Antibody Fv mutations against a Bacillales GNAT-family acetyltransferase

A loop valine, cradled by the antibody's heavy chain, marked the site on this target, a GNAT-family acetyltransferase from Bacillales. All structures and binding effects were computed, and none was measured.

Target sequence: MITINQVTDPQEIELLFEAYRAFYDQVPTEAARQFLHDRITQGESVALVMKDSGMPIGFVQLYPVFSSLQCQKAFILNDMYMTAAYRNKGLGEQLLQEVFRFAKAQGACYVTLETMPTNAPAKALYKKVGMVADMMQHYTKTL

Starting Fv: VH: QVQLQESGPGLVAPSQSLSITCTVSGFSLTKHIVNWVRQPPGKGLEWLGMISSQGTTYYNSALKSRLSISKDNSKSQVFLKMNSLHTDDTARYYCARVRRQSFDYWGQGTTLTVSS VL: DIVLTQSPASLSASVGETVTITCRASGNLIGELAWYQQKQGKSPQLLVYSVSDLADGVPSRFSGSGSGTQYSLKINSLQPEDFGSYYCQHEELGKFTFGGGTKLEIK

Binder residues carry H: (heavy chain) or L: (light chain), with sequential numbering along each chain rather than an antibody scheme. Target residues have no prefix.

At the start, H:Met50, H:Ser52 and H:Thr56 surrounded that valine, Val27, and H:Tyr58 lay against Pro28. CDR-H3 reached Ala22, Phe23 and Asp25. The light chain covered helical Leu15, Leu16 and Glu18, extended to Met55, Thr83 and Ala84, and formed a salt bridge from L:Glu32 to Arg87. Each mutant was built on the working design, the best so far, and compared with it.

Mutant 1. L:L93P, applied to the starting Fv, yielded an equivalent predicted binder. In CDR-L3, L:Leu93 had rested against Leu15, Glu18 and Pro28. The shorter proline kept Glu18 and Pro28 but no longer reached Leu15, suggesting that this particular contact was dispensable. The starting Fv remained the working design.

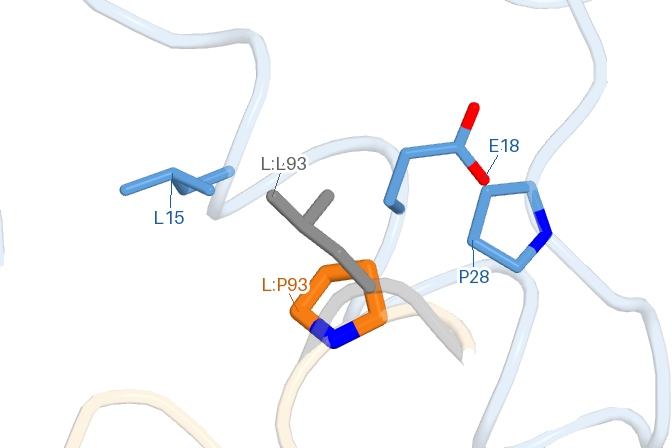
L:L93P near Leu15, Glu18 and Pro28, with the old side chain in gray, the new one in orange and target residues in blue. In every panel, a dashed line is a polar contact in that particular model; the discussion ignores those that don't recur across predictions.

Mutant 2. According to the prediction, H:Y58L/L:I30Y/L:G31M bound far worse than the working design. In CDR-H2, H:Tyr58 had hydrogen-bonded to the Pro28 backbone. In CDR-L1, L:Ile30 had nestled among Leu15, Leu16 and Thr83, while L:Gly31 skimmed Ala19, Tyr81, Thr83 and Ala84. The mutant could not be placed reliably, so its contacts were unknown. Adjacent bulky residues may have crowded CDR-L1, but no single mutation could be blamed. All were discarded.

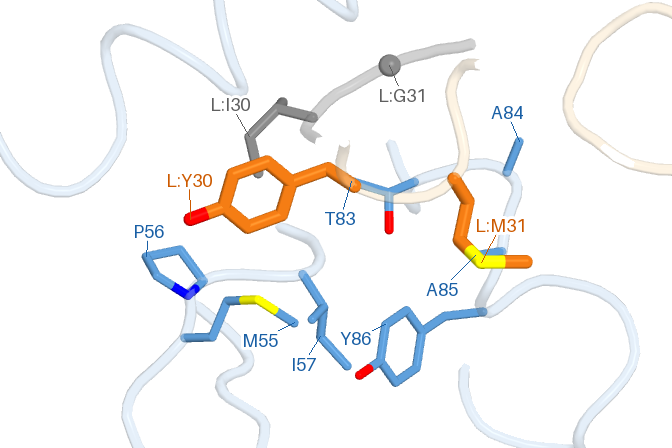
L:I30Y/L:G31M laid onto the earlier design's pose, near Met55, Pro56, Ile57 and Thr83 through Tyr86.

Mutant 3. The H:S102R variant gained predicted affinity. Neither serine nor arginine at this CDR-H3 position touched the target consistently, and the salt bridge between L:Glu32 and Arg87 disappeared. The contacts did not explain the gain, although an indirect effect on loop shape was possible. H:S102R entered the working design.

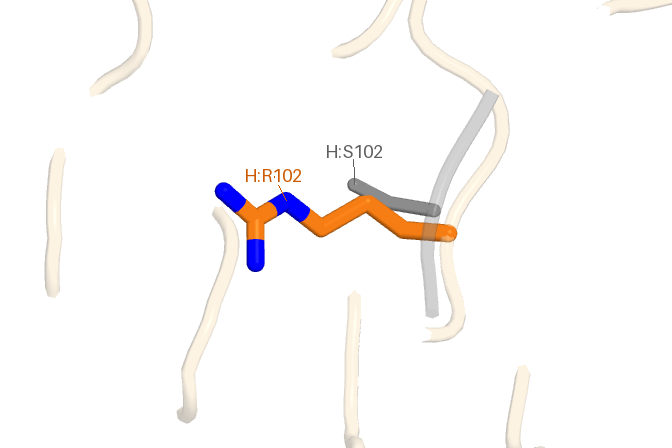
H:S102R, with no target residue close enough to be drawn.

Mutant 4. With H:Y58F/H:Q101M/L:E91Y, engagement with the target was predicted to intensify. H:Phe58, lacking the tyrosine hydroxyl, gave up the hydrogen bond to Pro28 but lay against both Val27 and Pro28. In CDR-H3, H:Met101 kept the glutamine's contact with Ala22 and added Asp25. In CDR-L3, L:Tyr91 reached Ala22, where the glutamate had made no lasting contact. Meanwhile H:Met50 and H:Thr56 eased off Val27, and L:Val51 off Ala85.

Less polar side chains plausibly suited the nonpolar surface of Ala22, Val27 and Pro28, though the credit could not be divided. All three mutations were carried forward.

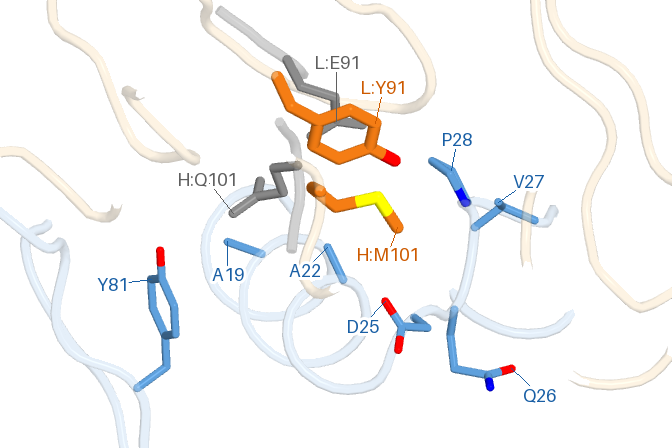
H:Q101M/L:E91Y near Ala19, Ala22, Asp25 through Pro28, and Tyr81.

Mutant 5. Logged L:G31Q, with predicted affinity maintained. The glycine had only grazed Tyr81, whereas glutamine hydrogen-bonded to the Leu15 backbone and leaned on Ala19, and L:Glu92 settled against Leu15. However, L:Ile30 lost both its contact with Thr83 and a backbone hydrogen bond to Tyr81 that the working design had acquired. A hydrogen bond from L:Ser50 to Arg87 also went. Gains and losses apparently cancelled, and glycine stayed.

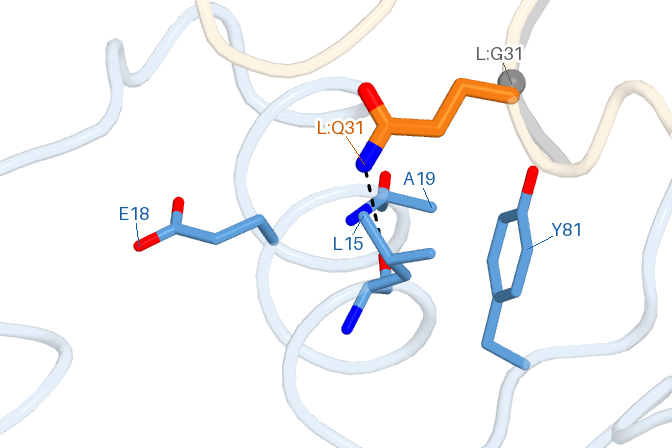
L:G31Q near Leu15, Glu18, Ala19 and Tyr81.

Mutant 6. L:E92Y yielded a looser binder in the model. The CDR-L3 glutamate had only brushed Leu15. Tyrosine packed against it, but the backbone hydrogen bond from L:Ile30 to Tyr81 was lost. The ring may have displaced neighboring CDR-L1 at a cost that the added packing did not repay. The mutation was dropped.

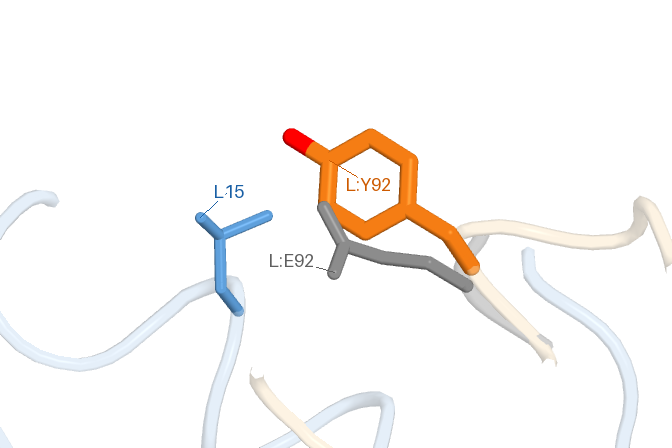
L:E92Y beside Leu15.

Mutant 7. According to the prediction, H:H32Y bound about as well as the working design. Neither ring at this CDR-H1 position made a persistent contact with the target, consistent with a neutral exchange outside the interface. Histidine was retained.

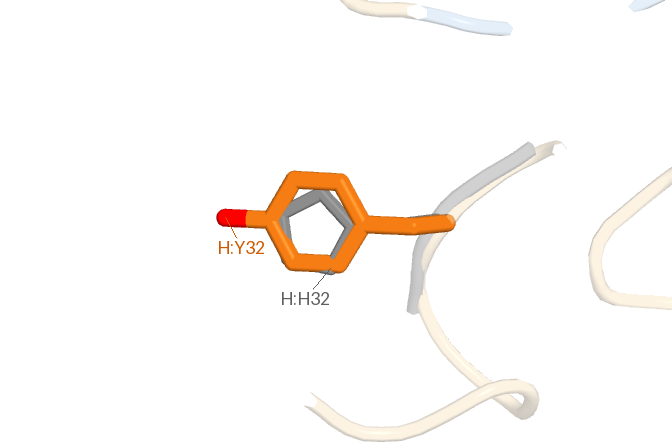
H:H32Y, with no target residue near enough to appear.

Mutant 8. The H:S52K/H:R99M/L:I30M variant lost a great deal of predicted affinity. H:Ser52 had sat against Val27, H:Arg99 of CDR-H3 had grazed Asp25, and L:Ile30 had joined Leu15, Leu16, Thr83 and Tyr81. No dependable pose emerged for the mutant. A long, charged lysine beside Val27 and a flexible methionine in place of branched isoleucine were both plausible liabilities, but their effects could not be separated. The working design stood.

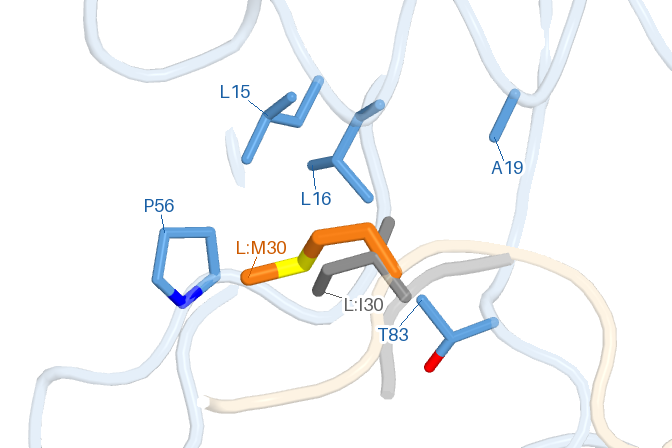
L:I30M near Leu15, Leu16, Ala19, Pro56 and Thr83.

Mutant 9. With H:T56F/L:I30R/L:G31N, computed engagement faded sharply. H:Phe56 in CDR-H2 covered Val27 and Thr29, where threonine had made only slight contact with Val27. L:Arg30 kept Leu15 and Thr83, reached Met55 and hydrogen-bonded to the Pro56 backbone, but gave up Leu16 and the bond to Tyr81. L:Asn31 merely skimmed Ala19, Tyr81 and Ala84, and H:Met101 shifted from Asp25 to Phe23.

A charged side chain probably suited the leucine patch poorly. Every mutant replacing L:Ile30 had fared much worse, though always with other mutations present. This set was rejected.

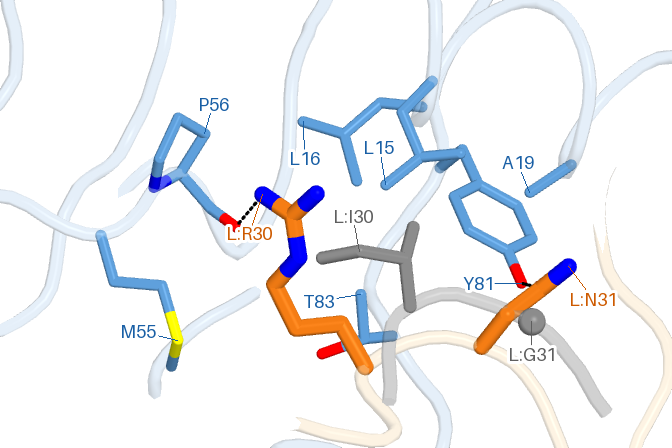
L:I30R/L:G31N near Leu15, Leu16, Ala19, Met55, Pro56, Tyr81 and Thr83.

Mutant 10. H:R99K was logged as maintaining predicted affinity. Lysine preserved the positive charge and, like arginine, hardly reached Asp25. Elsewhere, L:Glu92 gained packing against Leu15 and L:Ser50 lost its hydrogen bond to Arg87. Either basic residue seemed acceptable at this edge of the interface, and arginine stayed.

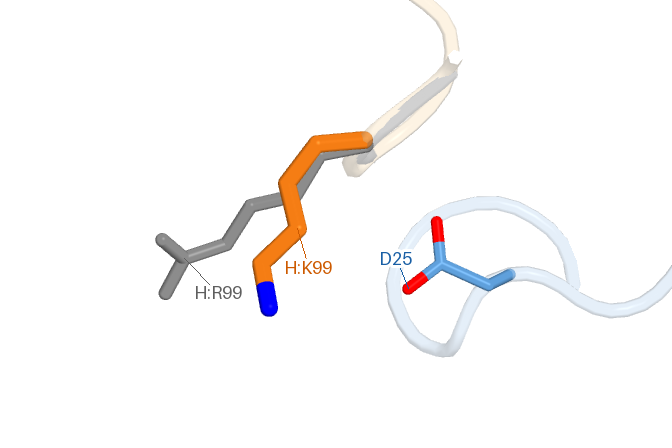
H:R99K beside Asp25.

Mutant 11. H:I33S/H:S52R/H:R100K yielded a much looser predicted binder. In CDR-H1, H:Ile33 had lightly touched Asp25 and Val27, and serine held neither. H:Arg52 still met Val27. In CDR-H3, H:Lys100 reproduced the arginine's packing on Phe23 and its backbone hydrogen bond to Asp25. Elsewhere, L:Val51 gained Ala85, L:Ser67 gained Tyr86 and L:Tyr91 hydrogen-bonded to Glu18, while H:Met101 left Asp25 and L:Ile30 lost its bond to Tyr81.

The scattered changes suggested a shifted pose, perhaps caused by the bulky arginine beside Val27. None of the mutations was kept.

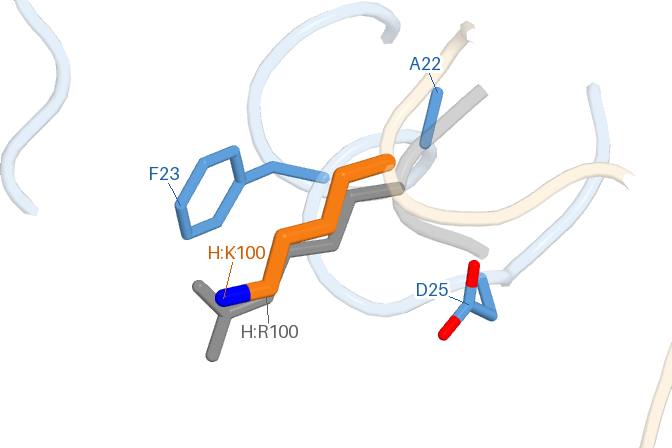
H:R100K near Ala22, Phe23 and Asp25.

Mutant 12. According to the prediction, H:S52V bound worse than the working design. Valine touched Val27 just as serine had. The bond from L:Ser50 to Arg87 was lost, but mutants 5 and 10 had lost it without a net penalty, so the contacts offered little explanation. Together with the lysine and arginine mutants, this single mutation suggested that H:52 preferred a small side chain, even beside a hydrophobic partner. Serine was retained.

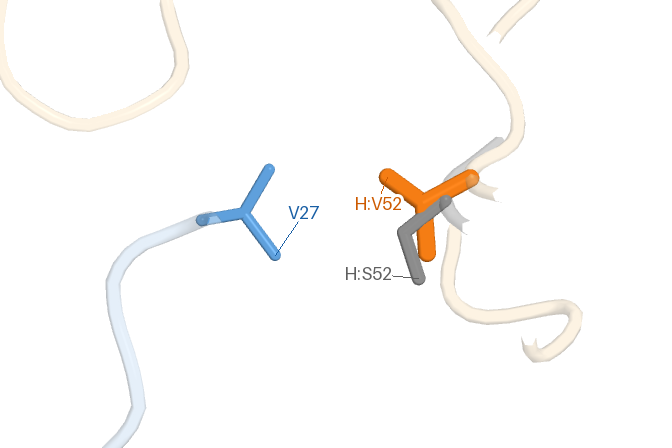
H:S52V beside Val27.

Mutant 13. The H:S52E/L:G31N/L:G94D variant showed a large loss of predicted affinity. H:Glu52 still met Val27, L:Asn31 again skimmed Ala19, Tyr81 and Ala84, and L:Asp94 in CDR-L3 pressed against Pro28, which glycine had only grazed. H:Phe58 lost Pro28, H:Met101 lost Asp25 and L:Asn28 lost Met55. Carboxylates beside nonpolar Val27 and Pro28 may have shed water without finding a compensating partner, although neither was tested alone. The working design was unchanged.

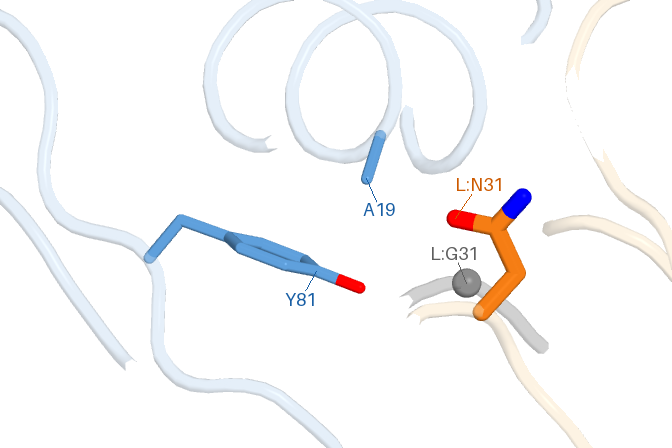
L:G31N near Ala19 and Tyr81.

Mutant 14. With H:H32N/L:L93K/L:F96Y, engagement was predicted to strengthen. L:Lys93 kept the leucine's contact with Leu15, released Pro28 and replaced packing against Glu18 with a backbone hydrogen bond to it. Neither H:32 nor L:96, in CDR-L3, touched the target consistently before or after. L:Tyr91 gained a hydrogen bond to Glu18, H:Met50 returned to Val27, and H:Met101 moved from Asp25 to Phe23.

Better hydrogen bonding around Glu18 was a plausible cause. Lysine's charge might also have suited that acidic residue, though no salt bridge appeared and no mutation was isolated. All three were adopted.

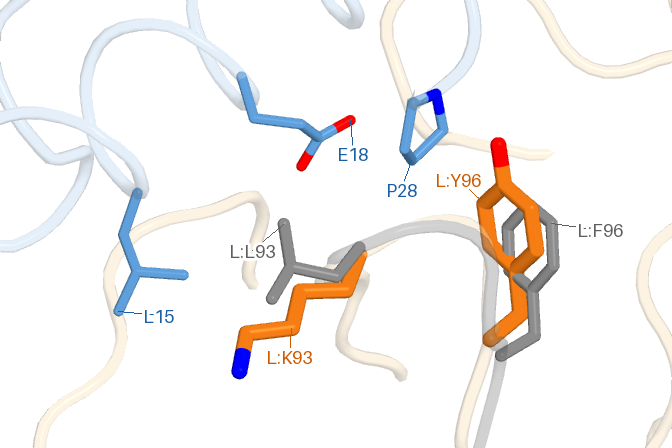
L:L93K/L:F96Y near Leu15, Glu18 and Pro28.

Mutant 14 was the best design overall, with a confidently modelled interface and far better predicted binding than the start. It carried H:H32N/H:Y58F/H:Q101M/H:S102R and L:E91Y/L:L93K/L:F96Y.

Final Fv: VH: QVQLQESGPGLVAPSQSLSITCTVSGFSLTKNIVNWVRQPPGKGLEWLGMISSQGTTFYNSALKSRLSISKDNSKSQVFLKMNSLHTDDTARYYCARVRRMRFDYWGQGTTLTVSS VL: DIVLTQSPASLSASVGETVTITCRASGNLIGELAWYQQKQGKSPQLLVYSVSDLADGVPSRFSGSGSGTQYSLKINSLQPEDFGSYYCQHYEKGKYTFGGGTKLEIK

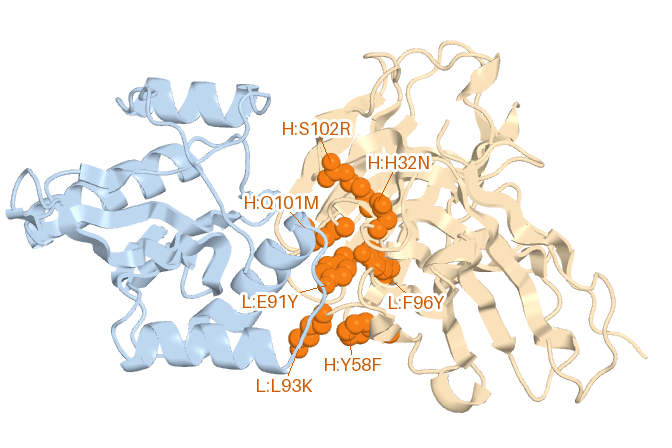
The final complex, with the target in pale blue, the binder in pale orange and side chains that differ from the start as orange spheres.

The predictions favored largely nonpolar cover for Ala22, Phe23, Val27 and Pro28, supplied by an aromatic ring at H:58 and methionines at H:50 and H:101, with a small serine at H:52. H:Arg100 lay against Phe23 and held Asp25 through its backbone. On the light chain, they favored branched, hydrophobic L:Ile30 against Leu15, Leu16 and Thr83, with its backbone bonded to Tyr81, and L:Tyr91 and L:Lys93 as hydrogen-bond partners for Glu18. Arginine at H:102 helped without steady contact, and the original salt bridge to Arg87 was dispensable.

The predictions disfavored valine at H:52 and tyrosine at L:92. On the weaker evidence of combined mutations, they also argued against replacing L:Ile30 or placing charged side chains against Val27 and Pro28.